# Antibody variants against a bacterial CSD domain-containing protein

The target was a bacterial CSD domain-containing protein: MASGTVKWFNAEKGFGFISHQGNPDLFAHFSAIKSTGFKKLNEGDEVDFDVQQGQNGKGPQATNIVVTKAAPEGSYNSRPQRSNSW

The starting Fv, numbered sequentially along each chain: VH: EVQLVQSGAEVKKPGESLKISCKGSGYTSPANIIGWVRQMPGKGLEWMGDILFYGLVTTYSEKFKVQVTISADKSISTAYLQWSSLKASDTAMYYCARLYVDTDVENGQYFDYWGQGTLVTVSS VL: DIVMTQTPLSLSVTPGQPASISCRSSQSLLDKKGNNILHWYLQKPGQSPQLLIYKASNRFSGVPDRFSGSGSGTDFTLKISRVEAEDVGVYYCSQTLTNPITFGQGTKVEIK

Predicted starting complex, target first:
């Protein structure tokens, strides 16, 4: 069981990559997410997972993915600071 | 080395079905995506859609969504493009290409290797 | 849809002279992290397209250094510092930031 941070996840295509410090980035497919609810990840989620080596020279992937800490909301959609000075 | 080998040229009549193939080899990533690109005679390039082999997830251009079916057989590393009923306007060159996935950039995807093309001619 | 507009549509070049192709997008191609999601392809006569430049300025493996890409946001340029006979064909810009993936209409480069 390893830990890492979601680099990005494309919900439309159902995959993304997990950063695993000191190790290659891991491919993460939605089907590998252990969840009783929604099977998606968000950039910055902290996750636990198992590492599965790829076959035929393919890179590693994450399996049994569990979100341990959800990413903070709102990092992407900031409104301009309200300022009454110019 | 990544290689994409497409099935041979086709001459068909309107109303016939057709399934063309794209067999890949030499991949180094589980994020294996094959896209289909149409080039009508004397015209430019049009993205039709793509398929991620892992989970067989397809994405379609709205223009082509109801006209073709994109599929794959991951056991033989082969993607398919299929028509249930060809029209004369389907006459074109069809390329498959690998859509490389940048692990650092979500939409940093680009077609790095291309098949040789499959010419489809539909005439009565 | 993001419309990609190339100029010129056709270019006749004396061998050894520079060539420049412009690509303009209807929307910014910058992602949240400042990457320009714009790529250049060459289709030589009778051949499949081949990748030249990815993410605006990165030369793909095996592409000669006489090819360079520049630009940001909505305005991009492909330059060939010294055109050679093997450089003839149709050049396409393309964006992958937003589906549908779209291509420019192409710039035909010929030797005169």
């Amino acid at each position: 069981m390893a830990s890492g941070t979601v680099k990005w996840f494309n919900a439309e295509k159902g995959f993304g990559f997990i950063s695993h410090q000191g190790n290659p980035d891991l491919f993460a497919h939605f089907s590998a997410i252990k969840s009783t609810g929604f099977k998606k990840l968000n950039e910055g989620d902290e996750v636990d997972f198992d590492v599965q080596q790829g076959q035929n020279g393919k890179g590693p992937q994450a399996t049994n993915i569990v979100v341990t800490k959800a990413a903070p909301e709102g990092s992407y959609n900031s409104r301009p600071q309200r300022s009454n000075s110019w | 080395e990544v290689q994409l080998v497409q099935s041979g040229a086709e001459v068909k009549k309107p109303g016939e079905s057709l399934k063309i193939s794209c067999k890949g080899s030499g991949y180094t990533s589980p994020a294996n995506i094959i896209g289909w690109v149409r080039q009508m005679p004397g015209k430019g390039l049009e993205w039709m859609g793509d398929i991620l082999f892992y989970g067989l997830v397809t994405t379609y251009s709205e223009k082509f969504k109801v006209q073709v079916t994109i599929s794959a057989d991951k056991s033989i590393s082969t993607a398919y493009l299929q028509w249930s009923s060809l029209k004369a306007s389907d006459t074109a060159m069809y390329y498959c290409a690998r859509l490389y996935v940048d692990t650092d950039v979500e939409n940093g995807q680009y077609f790095d290797y291309w098949g040789q093309g499959t010419l489809v001619t539909v005439s009565s | 849809d993001i419309v990609m507009t190339q100029t010129p549509l056709s270019l006749s070049v004396t061998p050894g002279q520079p060539a420049s192709i412009s690509c303009r997008s209807s929307q910014s191609l910058l992602d949240k992290k400042g990457n320009n999601i714009l790529h250049w392809y060459l289709q030589k006569p009778g051949q499949s397209p081949q990748l030249l430049i990815y993410k605006a300025s990165n030369r793909f493996s095996g592409v000669p250094d006489r090819f360079s890409g520049s630009g940001s946001g909505t305005d991009f340029t492909l330059k060939i510092s010294r055109v050679e006979a093997e450089d003839v064909g149709v050049y396409y810009c393309s964006q992958t930031l937003t589906n549908p993936i779209t291509f420019g209409q192409g710039t035909k480069v010929e030797i005169k």

All structures and binding effects described here were predicted by computation, and none was measured.

## The heavy loops around target Trp8 and His29

In round 1, heavy p.Asp102Glu gave a binder predicted to be on par with the starting design, which remained the incumbent. Both the short and the long acid at this CDR-H3 position only grazed target Trp8.

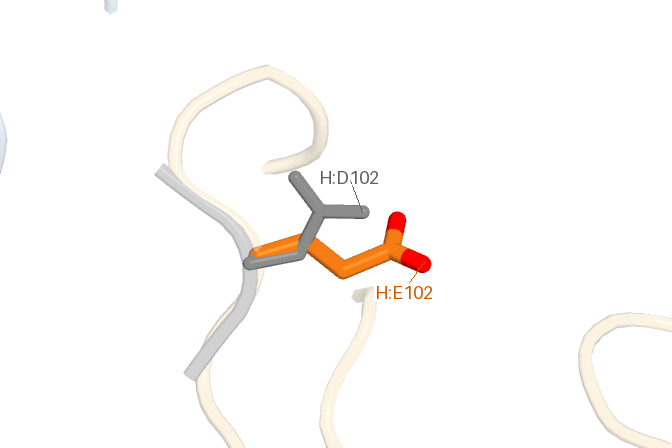
Heavy p.Asp102Glu, old side chain gray and new orange; target residues, blue in other close-ups, were too distant to draw. Throughout, dashed lines are the polar contacts of just the one model drawn; the discussion ignores those that don't recur across predictions.

Bearing heavy p.Val57Asn and p.Val101Ile, the round 2 binder was predicted to bind with about unchanged strength. In CDR-H2, Asn57 hydrogen-bonded to target His29 and the Lys13 backbone, while in CDR-H3, Ile101 reached target Phe17 as well as Trp8 and Phe15. The added contacts brought no evident benefit, and neither substitution was kept.

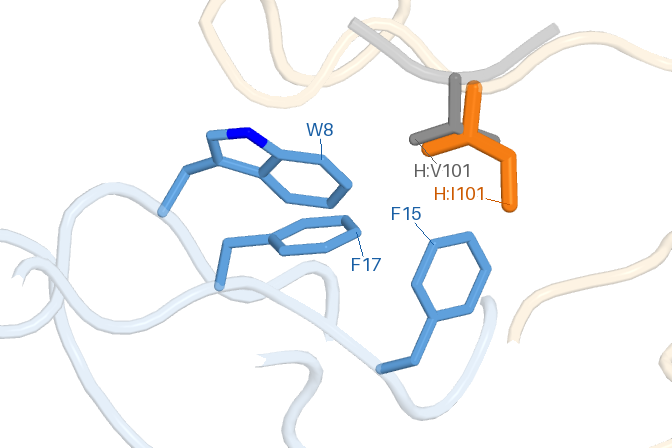
Heavy p.Val101Ile with target Trp8, Phe15 and Phe17.

Round 3 combined heavy p.Gly55Glu, p.Thr59Val and p.Thr103Ala with light p.Asn99Asp, leaving predicted affinity about as it was. Heavy Glu55 gained a hydrogen bond to target Ser31. Heavy Ala103 lost threonine's bond to target Asp25 but kept its backbone bond to Trp8. Gain and loss may have cancelled, and the incumbent stayed.

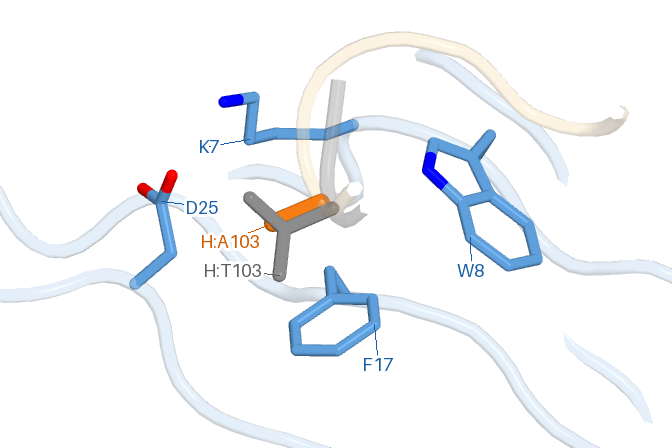
Heavy p.Thr103Ala with target Lys7, Trp8, Phe17 and Asp25.

## Target Phe27 and the interface rim

The thing to know about heavy p.Pro30Asn with p.Val101Leu, in round 4, is that the pair weakened the modelled interaction. In CDR-H1, Asn30 bonded to the target Gly59 backbone but gave up proline's contact with Phe27, while heavy Leu101 lost target Trp8. Poorer coverage of these aromatic rings probably explained the result, and both substitutions were dropped.

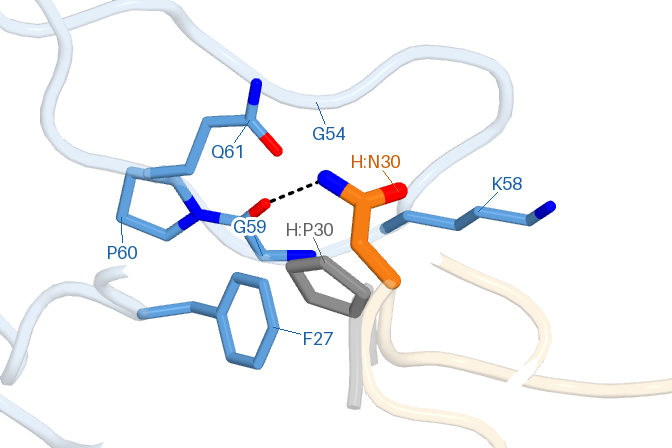
Heavy p.Pro30Asn with target Phe27, Lys58, Gly59 and Gln61.

Think of round 5, light p.Lys32Phe, as neutral for predicted binding. The CDR-L1 lysine had skimmed target Tyr76, whereas phenylalanine rested against Asn77. Heavy Pro30 meanwhile lost contact with target Lys58. The incumbent stood.

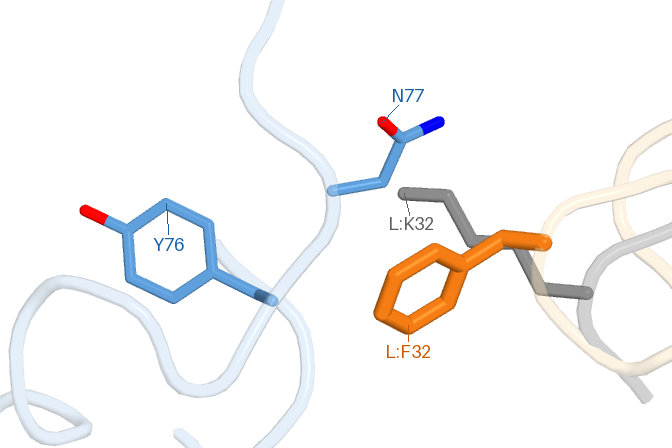
Light p.Lys32Phe with target Tyr76 and Asn77.

Heavy p.Tyr54Thr and p.Thr103Glu, in round 6, gave a binder predicted to roughly match the incumbent, and were not kept. In CDR-H2, Thr54 still met target Phe27 and His29 but no longer reached Gln61. Heavy Glu103 brought a like charge near target Asp25, yet preserved the backbone bond to Trp8, which may have mattered more than the side chain.

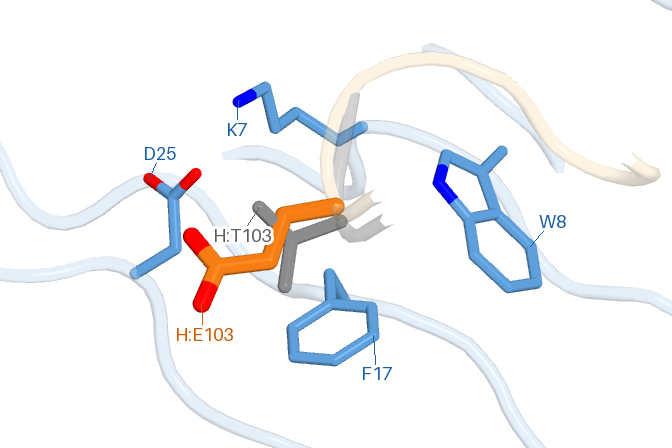
Heavy p.Thr103Glu with target Lys7, Trp8, Phe17 and Asp25.

Bearing heavy p.Asp50Gly and p.Asn107Val, the round 7 binder was predicted to bind less strongly and was set aside. Neither original residue had made a firm contact, but the binding pose moved, bringing heavy Ile33 and Thr59 against target Trp86. An indirect effect on loop shape was possible, although the contacts did not settle the cause.

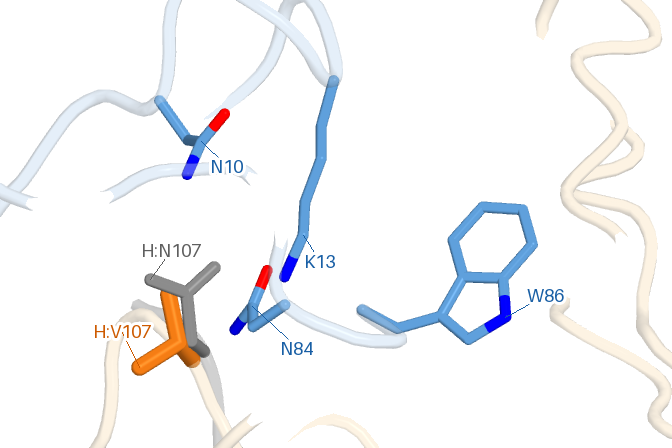
Heavy p.Asn107Val with target Asn10, Lys13, Asn84 and Trp86.

In round 8, heavy p.Pro30Leu improved predicted affinity and entered the incumbent. Leucine kept target Phe27 and exchanged Lys58 and Gly59 for Gln61, suggesting that a longer hydrophobic side chain fitted this patch better. Heavy Tyr54 gained a hydrogen bond to target Gln61, and heavy Asp50 a salt bridge to target Lys13. These changes apparently outweighed the lost links from heavy Gln109 to target Lys13 and from light Lys33 to target Glu43.

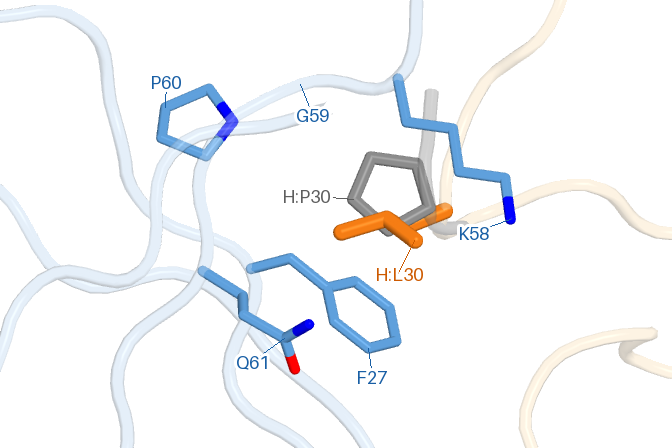
Heavy p.Pro30Leu with target Phe27, Lys58, Gly59 and Gln61.

## Around target Trp8, Lys13 and Phe15

The main point about round 9, heavy p.Val101Leu with p.Glu106Tyr, is that it greatly weakened the modelled interaction. In CDR-H3, Tyr106 still lay against target Trp8 and Asn10 but could not replace glutamate's salt bridge to Arg79. Heavy Leu101 retained valine's partners, though its different branching may have fitted poorly. Either substitution could have been responsible, and neither was kept.

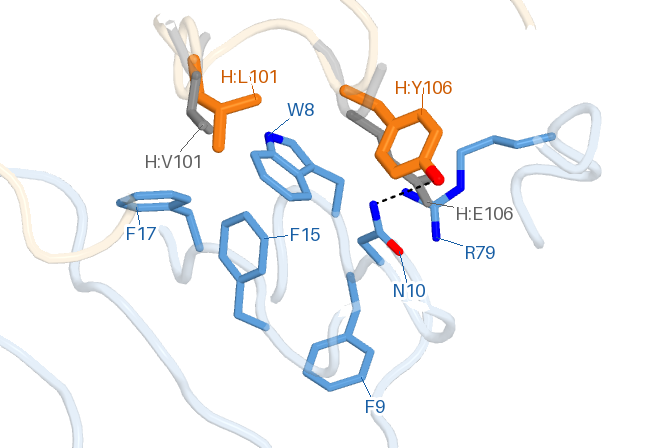
Heavy p.Glu106Tyr and p.Val101Leu with target Trp8, Asn10, Phe15 and Arg79.

Think of heavy p.Val57Thr with p.Gln109Met, in round 10, as a predicted upgrade to binding. Heavy Thr57 eased away from target Lys13, while Met109 in CDR-H3 settled against that lysine, which glutamine had only brushed. Light Lys33 regained its salt bridge to target Glu43. Methionine plausibly suited the hydrocarbon stem of target Lys13, but its effect was not isolated. Both substitutions were carried forward.

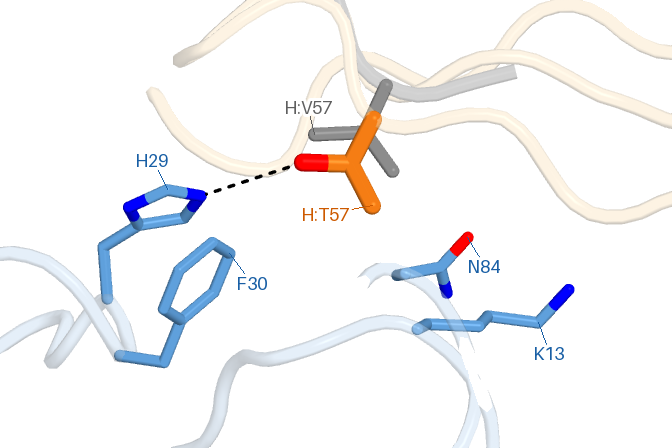
Heavy p.Val57Thr with target Lys13, His29 and Phe30.

Heavy p.Leu52His, in round 11, gave a binder predicted to be far poorer than the incumbent. This CDR-H2 residue kept target Phe15 and added Phe27, so lost contacts did not explain the drop. Burying a polar imidazole against aromatic rings may have cost more in shed water than it returned. Leucine stayed.

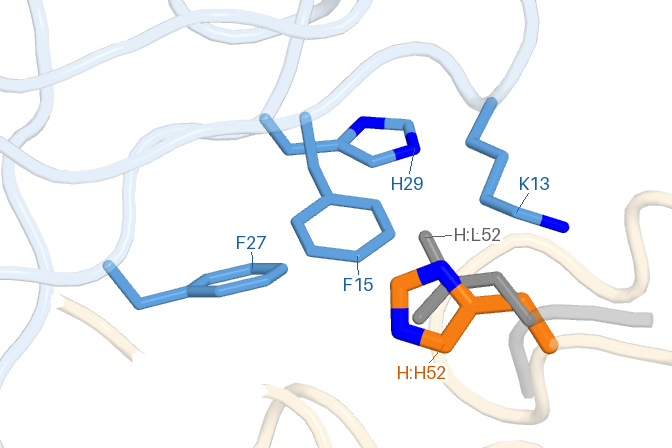
Heavy p.Leu52His with target Lys13, Phe15, Phe27 and His29.

## CDR-H3 and the light loops near target Arg79

Bearing heavy p.Asn107Glu and light p.Lys32Phe, the round 12 binder had essentially unchanged predicted strength. Heavy Glu107 formed a salt bridge with target Arg79, while light Phe32 surrendered one with target Glu43 and leaned on Tyr76 and Asn77. The exchange seemed roughly even and was not adopted.

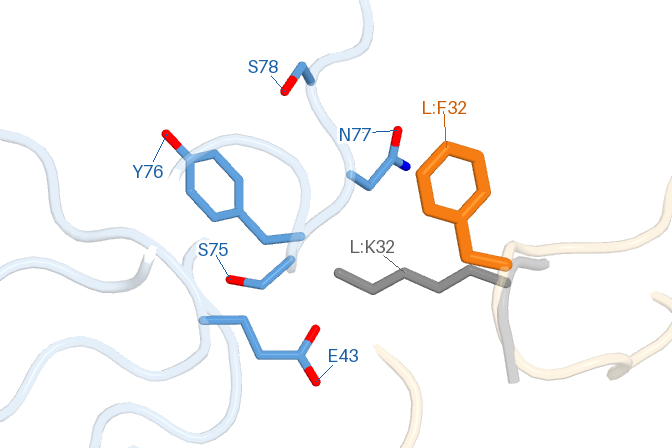
Light p.Lys32Phe with target Glu43, Tyr76 and Asn77.

Round 13 joined heavy p.Thr57Val, p.Thr103Lys and p.Met109Phe with light p.Leu97Trp, and improved predicted affinity. In CDR-L3, where leucine had made no lasting contact, Trp97 lay against target Arg79 and hydrogen-bonded to it through its own backbone. Heavy Phe109 and the restored Val57 both met target Lys13, while heavy Lys103 preserved threonine's contacts. Aromatic rings often pair well with long cationic side chains, which may have helped, but the credit belonged to the set. All four entered the incumbent.

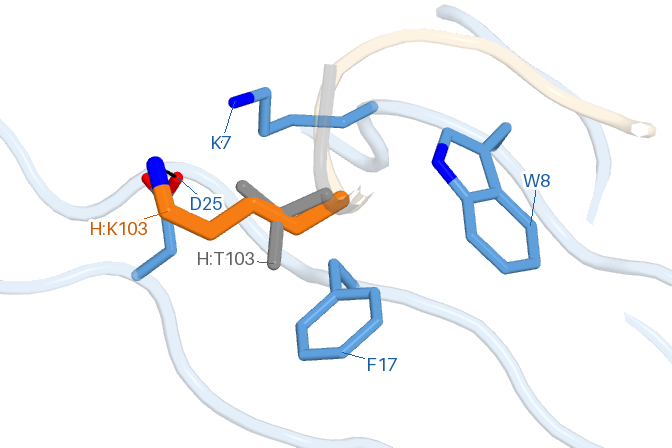
Heavy p.Thr103Lys with target Lys7, Trp8, Phe17 and Asp25.

## CDR-H2 and its neighbouring loops

The thing to know about round 14, heavy p.Tyr54Val and p.Leu99Tyr with light p.Thr98Met and p.Asn99Gly, is that it sharply weakened the modelled interaction. Heavy Val54 lost tyrosine's contact and hydrogen bond with target Gln61, and light Gly99 lost asparagine's bond to target Glu12. Threonine had been tolerated at heavy position 54 in round 6, so removing the ring was not necessarily the cause. The incumbent was retained.

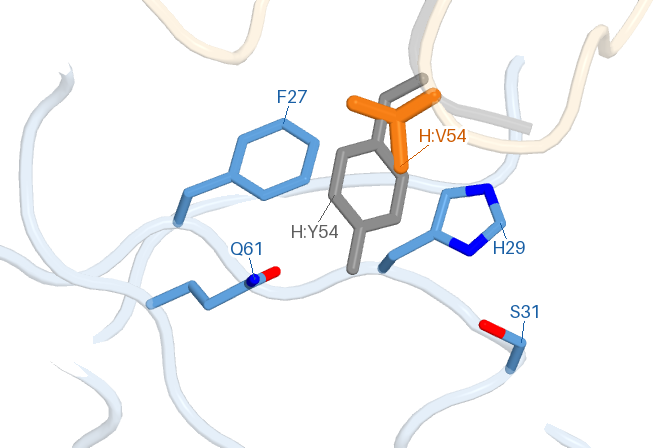
Heavy p.Tyr54Val with target Phe27, His29, Ser31 and Gln61.

Think of round 15, heavy p.Leu30Val, p.Leu52Phe, p.Val57Trp and p.Glu106Tyr, as a large downgrade to predicted binding. The shorter heavy Val30 no longer reached target Gln61, and heavy Trp57 lost target Lys13 and Trp86. Heavy Phe52 added target Phe27, as histidine had. Hydrogen bonds to target His29 and Arg79 also vanished, suggesting that the bulky rings disturbed the wider fit. None was kept.

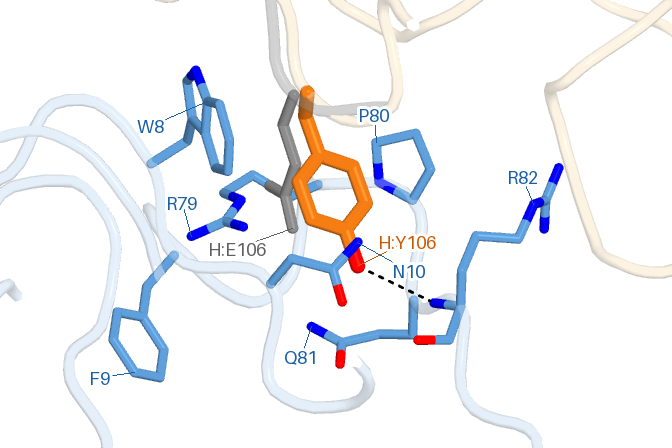
Heavy p.Glu106Tyr with target Trp8, Asn10 and Arg79.

Heavy p.Asp50Trp and p.Lys103Tyr, in round 16, gave a binder predicted to be much poorer than the incumbent, and were discarded. Heavy Trp50 touched target Lys13 but removed the salt bridge to it, while heavy Tyr103 kept target Trp8 and Phe17. Lost charge pairing was a plausible cause, although crowding by either ring could have contributed.

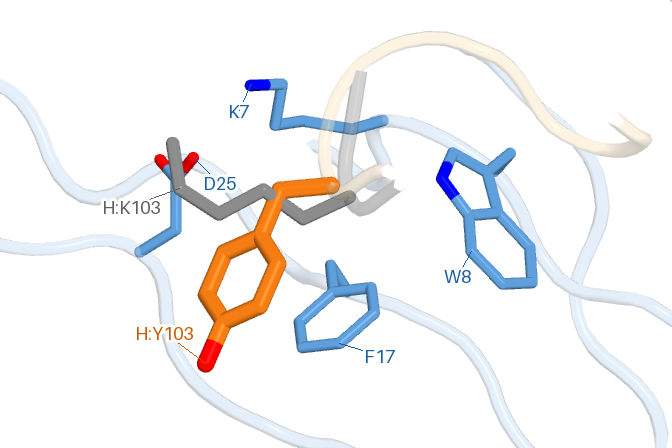
Heavy p.Lys103Tyr with target Lys7, Trp8, Phe17 and Asp25.

Bearing heavy p.Val57Asn, p.Val101Ile and p.Asp104Ser with light p.Trp97Leu, the round 17 binder was predicted to bind far less strongly. Heavy Ser104 lost the salt bridge to target Lys7, and light Leu97 let go of target Arg79. The other two substitutions had been neutral together in round 2, albeit in a different background, so these losses were the likelier explanation. The incumbent stayed.

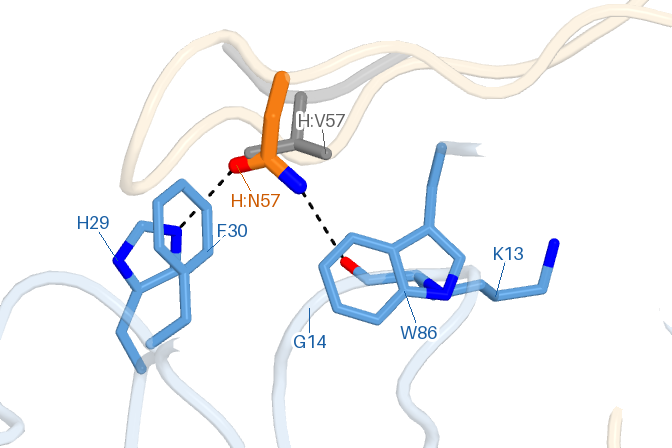
Heavy p.Val57Asn with target Lys13, His29, Phe30 and Trp86.

## The whole interface

The best design overall came from round 13 and was predicted to bind far better than the start, with a confidently modelled interface. Its net substitutions were heavy p.Pro30Leu, p.Thr103Lys and p.Gln109Phe, and light p.Leu97Trp.

Its sequence was: VH: EVQLVQSGAEVKKPGESLKISCKGSGYTSLANIIGWVRQMPGKGLEWMGDILFYGLVTTYSEKFKVQVTISADKSISTAYLQWSSLKASDTAMYYCARLYVDKDVENGFYFDYWGQGTLVTVSS VL: DIVMTQTPLSLSVTPGQPASISCRSSQSLLDKKGNNILHWYLQKPGQSPQLLIYKASNRFSGVPDRFSGSGSGTDFTLKISRVEAEDVGVYYCSQTWTNPITFGQGTKVEIK

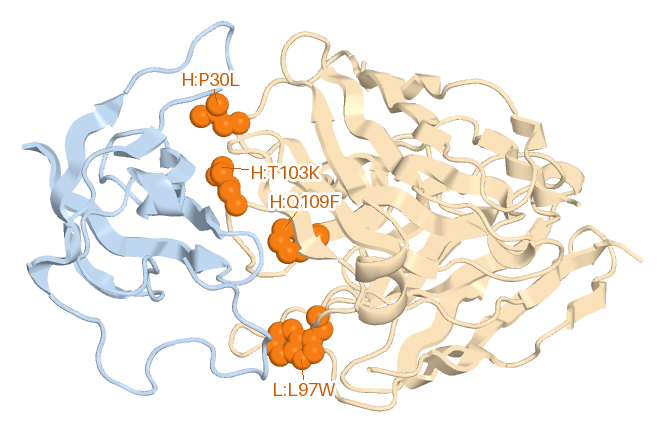
The whole final complex, target pale blue and binder pale orange, with side chains that differ from the start as orange spheres.

The predictions favored moderately sized hydrophobic side chains over target Trp8, Phe15, Phe17 and Phe27, supplied by heavy Leu30, Ala31, Ile33, Leu52 and Val101. Heavy Leu30 was the only gain isolated by a single substitution. Nearby, heavy Tyr54 combined ring contact with hydrogen bonds to target His29 and Gln61. Heavy positions 102 and 103 held target Trp8 through their backbones and tolerated some side-chain variety.

Around that core, the favored designs met the target's basic residues with acids or aromatic rings: heavy Asp50 and Phe109 at target Lys13, heavy Asp104 at target Lys7, and light Trp97 at target Arg79. Support for these came from combined substitutions.

The clearest thing to avoid was histidine at heavy 52. Less certainly, the predictions disfavored combinations that placed asparagine or valine at heavy 30, leucine at heavy 101 or tyrosine at heavy 106, or that removed the acid at heavy 50 or 104. Extra contacts at the rim often left predicted binding unchanged, and the best-ranked design kept the target's aromatic face covered and its neighbouring positive charges paired.